# Changes to a nanobody against a glutaredoxin domain-containing protein

The target, a glutaredoxin domain-containing protein from Dermanyssoidea: MDKYLLSAAAVSVVSFYIAARFHKKNRVKMAARQVVNDLIAKNALVVFSKTTCPYCQMVYSILVSDIKAEARFVQLDKRKDGPLIQDVLQEMTGSRSVPKVFVRGSFIGTGDDTRALYENGKLVGILAKAGVKMAQESKL

The starting nanobody, numbered sequentially rather than by an antibody scheme: QVQLQESGGGLVQPGGSLRLSCAASGTLSSIKLMGWYRQAPGKERELVASINKGGGTYYAESVEGRFTISRDNVKNTLYLQMNSLKPEDTAMYYCRDFERDSWGQGTQVTVSS

All structures and binding effects described here were predicted by computation, and none was measured in an experiment.

1. The first mutant changed the binder's L to I at position 33 and G to R at position 56, and was predicted to weaken binding greatly. L33, in CDR1, had rested against the target's hydrophobic I67 and V124, while G56, in CDR2, had only brushed target E119, N120 and G121. The mutant could not be placed reliably. Isoleucine branches closer to the backbone than leucine, and arginine adds a long side chain where there was none, so either could have spoiled the fit. The starting nanobody remained the working design.

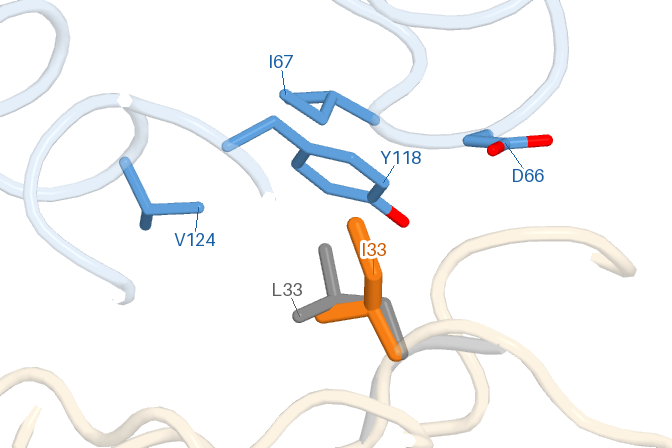
L to I at binder position 33, overlaid on the earlier pose near target D66, I67, Y118 and V124, with the old side chain gray, the new one orange and target residues blue. Only one of the repeated predictions is pictured each time, with dashes for its possible hydrogen bonds; the text goes by what most predictions agree on, which may be fewer bonds.

2. Changing L to F at position 33 and D to I at position 101 also gave a large predicted loss of binding, with no dependable pose. The aromatic ring may have been too bulky for the space leucine filled against target I67 and V124. The other change put a hydrophobic group in CDR3 where D101 had grazed the target's polar Q136 and E137. Neither was kept.

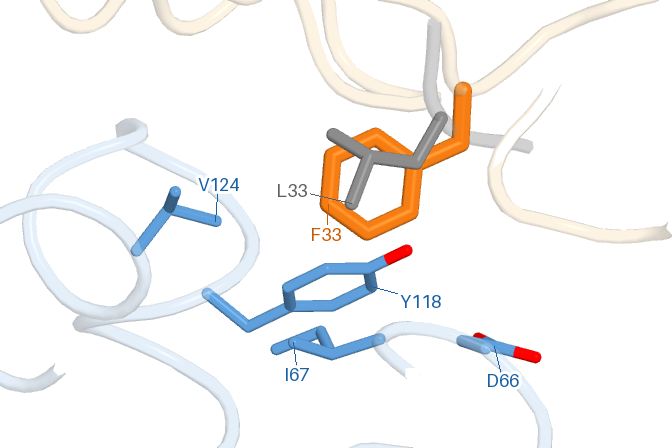
L to F at position 33, overlaid on the earlier pose beside target D66, I67, Y118 and V124.

3. With Y to G at position 58 and D to S at position 101, predicted binding was far weaker. The binder's Y58, in CDR2, had lain across target V124, G125 and A128, a helical surface whose small side chains suit a flat ring. Glycine cannot cover that surface, which plausibly explains why no clear complex emerged, although the serine may have contributed.

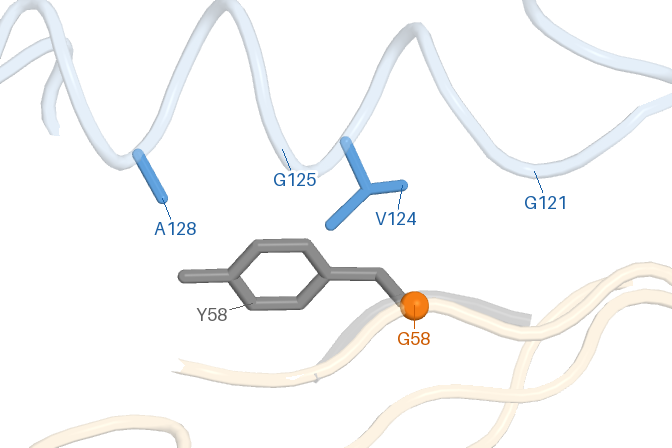
Y to G at position 58, set on the earlier pose with target G121, V124, G125 and A128.

4. G to L at position 56, paired with R to T at position 96, was predicted to weaken binding severely. The binder's R96, in CDR3, had hydrogen-bonded to the backbone of target M134, a reach that threonine probably could not match. Leucine also brought bulk close to the target's turn around N120. Without a credible pose, the two effects could not be separated.

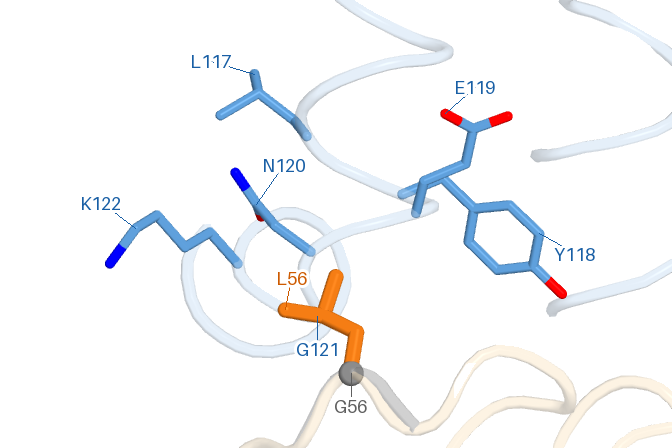
G to L at position 56, overlaid on the earlier pose next to target residues L117 to K122.

5. The next mutant carried G to N at position 56 and E to R at position 99. It was predicted to weaken binding, though less drastically than the preceding mutants. The binder's E99, in CDR3, had made a backbone hydrogen bond to target K68 while holding its negative charge near target D66. Arginine might have relieved that repulsion, but it could also have met the positive charge of K68, and glycine 56 was lost at the same time. The pose was uncertain, and the working design stayed unchanged.

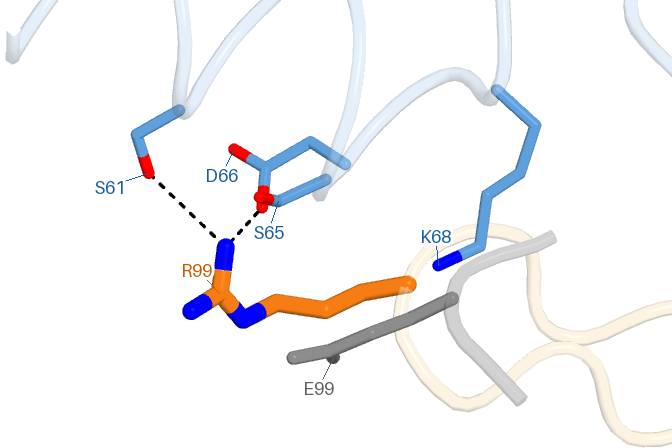
E to R at position 99, with target S61, S65, D66 and K68.

6. N to T at position 52 and E to Q at position 99 were together predicted to strengthen binding. In CDR2, the binder's N52 had hydrogen-bonded to the backbone of target Y118 and E119, and T52 retained only the bond to E119. Q99 preserved the backbone hydrogen bond to target K68 without placing a like charge beside D66. Relief of that repulsion was a reasonable explanation, though neither change was tested alone. This mutant became the working design.

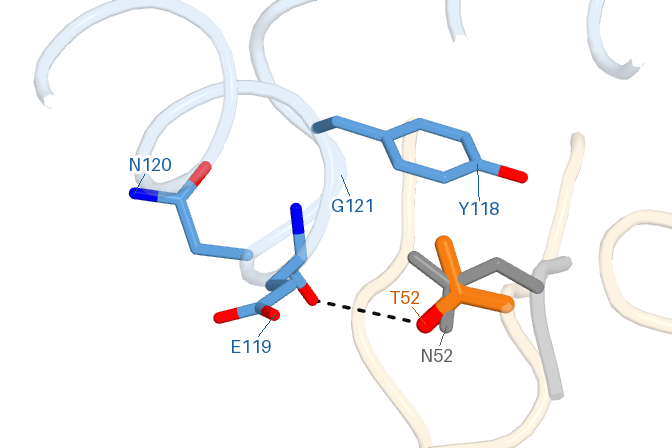
N to T at position 52, beside target Y118, E119, N120 and G121.

7. Introducing S to R at position 50 and G to A at position 56 sharply weakened predicted binding relative to the new working design. The binder's S50, in CDR2, had made only glancing contact with target V124, and a large charged residue seemed a poor neighbour for that hydrophobic side chain. Even alanine might have crowded position 56 or strained a backbone shape that glycine allows. No reliable pose was available to decide between these readings.

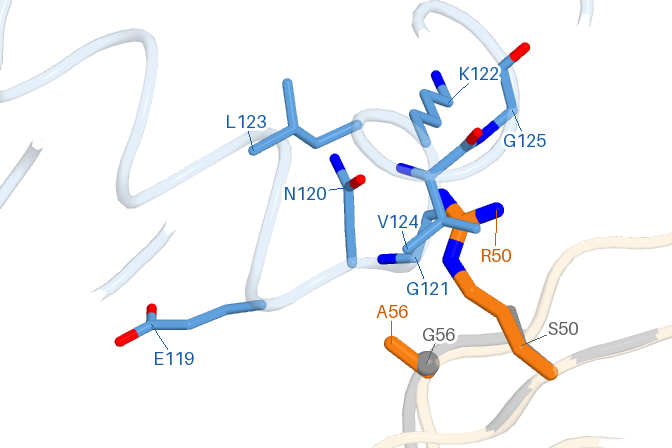
S to R at position 50 and G to A at position 56, overlaid on the earlier pose along target residues E119 to G125.

8. K to D at position 32 came with F to E at position 98, and binding was predicted to weaken greatly. The binder's K32, in CDR1, had formed a salt bridge with target D66, and F98, in CDR3, had leaned on target I67. The mutant found no convincing placement, probably because it offered one acid to an acidic residue and another to a hydrophobic one.

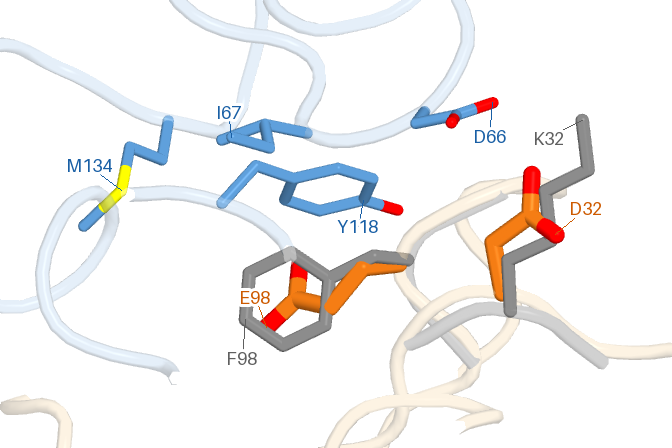
K to D at position 32 and F to E at position 98, set on the earlier pose with target D66, I67, Y118 and M134.

9. A mutant with F to K at position 98 and Q to N at position 99 was predicted to bind much more weakly, and its pose was unresolved. Lysine, like glutamate before it, replaced the ring against target I67 with a charged side chain, so lost hydrophobic packing was a likely cause. Q99 had bonded to target K68 through the backbone, which asparagine could in principle still do, leaving its role unclear.

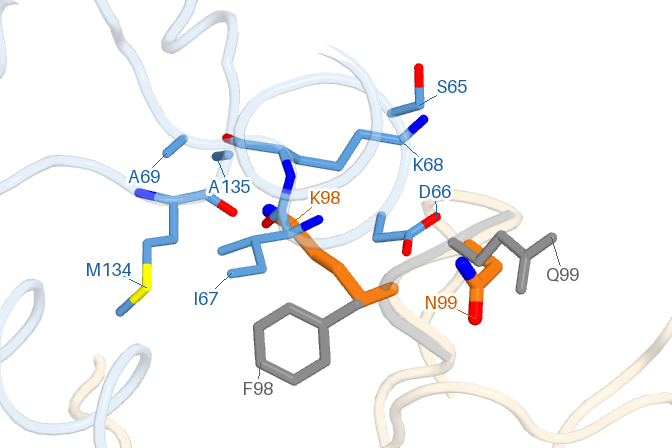
F to K at position 98 and Q to N at position 99, overlaid on the earlier pose near target S65 to A69, M134 and A135.

10. Reverting T to N at position 52 while changing Q to M at position 99 produced a steep drop in predicted binding. The binder's hydrogen bonds to target E119 and K68 could no longer be assessed, since no trustworthy complex was obtained. N52 had been compatible with the starting pose, so some suspicion fell on methionine, a nonpolar residue between the target's charged D66 and K68.

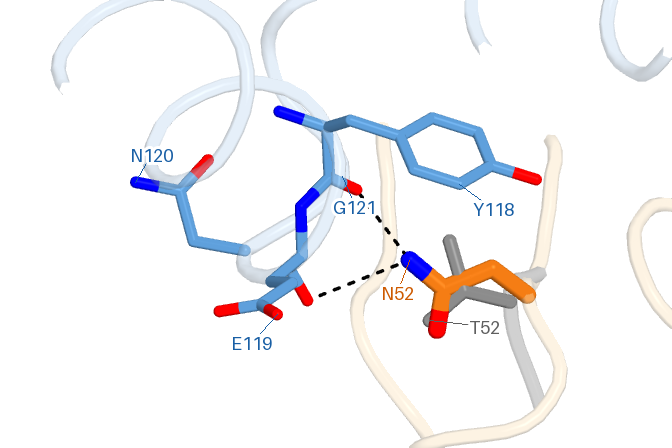
T to N at position 52, with target Y118, E119, N120 and G121.

11. K to I at position 32 and T to Q at position 57 were predicted to weaken binding markedly, again without a settled pose. Isoleucine could not replace the binder's salt bridge to target D66, which seemed the simpler explanation. T57, in CDR2, had been only in light contact with target N120 and G121, though a longer glutamine might have interfered there.

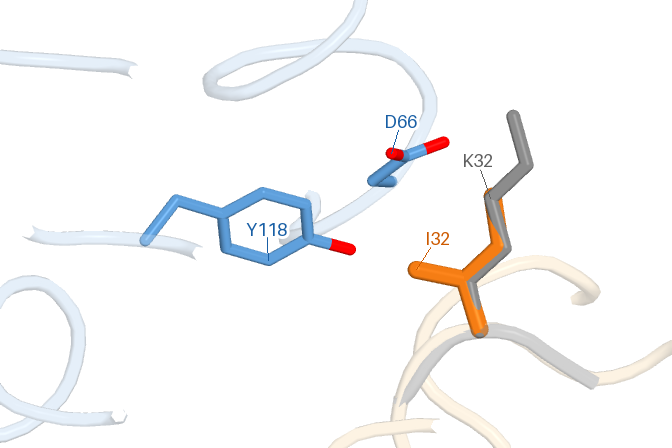
K to I at position 32, overlaid on the earlier pose beside target D66 and Y118.

12. For S to F at position 50 and F to V at position 98, the prediction was much weaker binding. Valine remained hydrophobic but may have been too short to reach target I67 as the binder's F98 had. Phenylalanine at position 50 may have overfilled the space by target V124. With the placement in doubt, both remained conjectures.

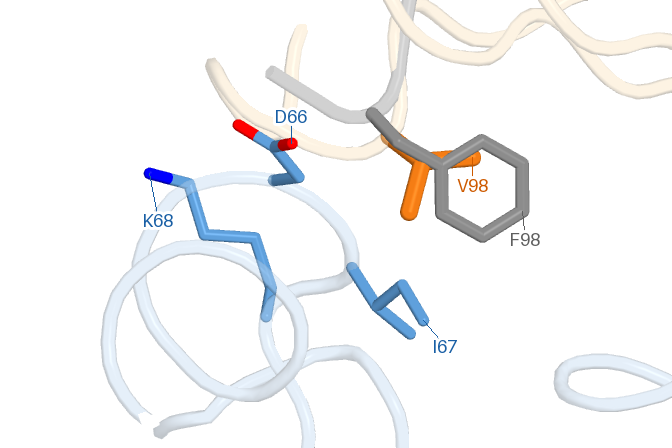
F to V at position 98, set on the earlier pose near target D66, I67 and K68.

13. K to H at position 32, combined with T to N at position 52, was predicted to weaken binding heavily and gave no secure pose. Histidine is shorter than lysine and mostly neutral, making it a poor salt-bridge partner for target D66. All three substitutions of the binder's K32 had thus accompanied large predicted losses. Here the reversion also removed T52, which had bonded to the backbone of target E119.

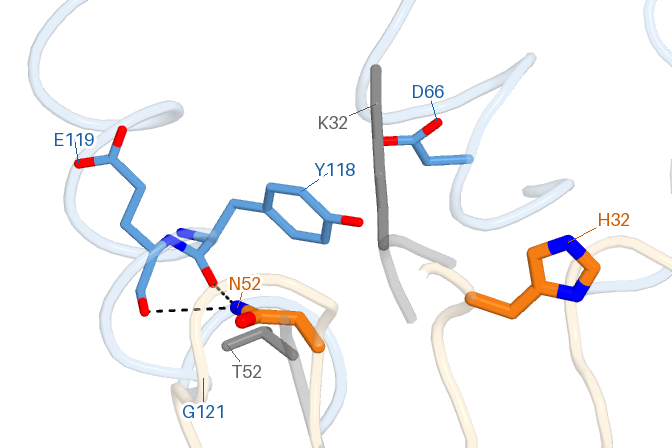
T to N at position 52 and K to H at position 32, with target D66, Y118, E119 and G121.

14. Changing Q to S at position 99 and D to N at position 101 strengthened predicted binding. The binder's S99 kept the backbone hydrogen bond to target K68, sat against D66 and added a main-chain hydrogen bond to the backbone of D66. D101 had only skimmed target K68 in the working design, whereas N101 packed against target E137. A small serine may have let CDR3 approach more closely, and a neutral amide may have been easier to place beside glutamate. Both changes were carried into the working design.

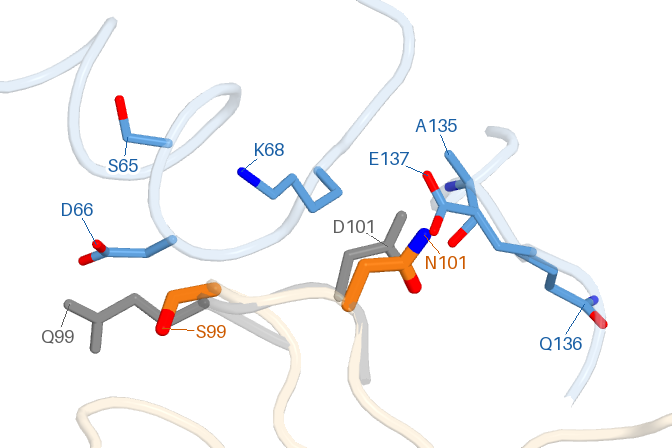
Q to S at position 99 and D to N at position 101, among target S65, D66, K68, A135, Q136 and E137.

15. G to K at position 56 with T to V at position 57 was predicted to weaken binding greatly. The binder's K56 packed against target N120, V57 still only brushed G121, and N101 gained contact with K68. However, L33 lost its packing on target I67, and T52 lost its hydrogen bond to the backbone of E119. The added side chain at position 56 may have shifted the nanobody, trading established contacts for peripheral ones. The mutant was set aside.

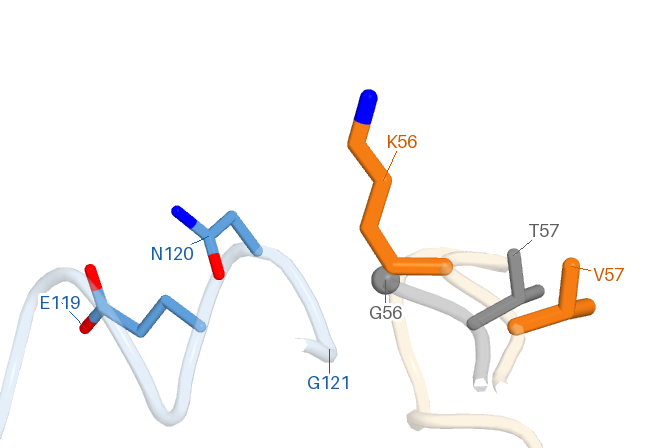
G to K at position 56 and T to V at position 57, beside target E119, N120 and G121.

The best design overall was mutant 14, which differed from the start by N to T at position 52, E to S at position 99 and D to N at position 101. It was predicted to bind far more strongly than the starting nanobody, with moderate confidence in the modelled interface.

Its sequence: QVQLQESGGGLVQPGGSLRLSCAASGTLSSIKLMGWYRQAPGKERELVASITKGGGTYYAESVEGRFTISRDNVKNTLYLQMNSLKPEDTAMYYCRDFSRNSWGQGTQVTVSS

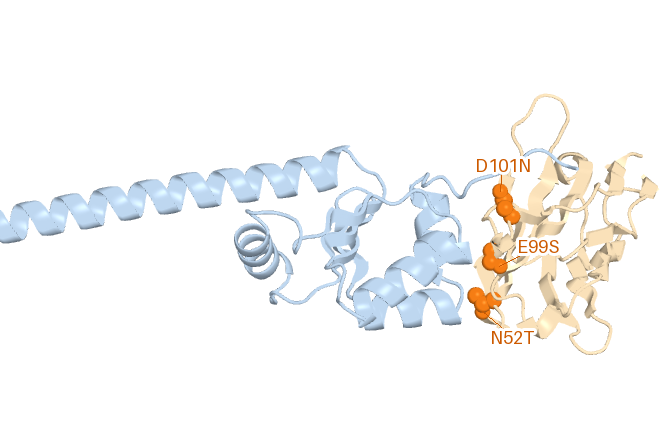
The whole final complex, with the target pale blue, the binder pale orange and the side chains that differ from the start as orange spheres.

For this target, the predictions favored a hydrophobic centre with carefully matched polar edges. The binder's L33 and F98 covered target I67, with L33 also reaching V124, and the ring of Y58 lay over V124, G125 and A128. Around them, a positive K32 paired with target D66, a long R96 reached the backbone of M134 and A135, and framework W103 rested on Q136. The preferred polar residues were small and neutral: T52 against target Y118 and the E119 backbone, S99 by D66 and K68, and N101 against E137.

Because every change came in a pair, individual preferences remained inferences. Within that limit, the predictions argued against removing the charge at binder position 32, reshaping L33, giving up the rings at 58 and 98, shortening R96, adding bulk at 50, or placing an acid near target D66. They also favored keeping glycine at 56, since every mutant with a side chain there was predicted to bind more weakly.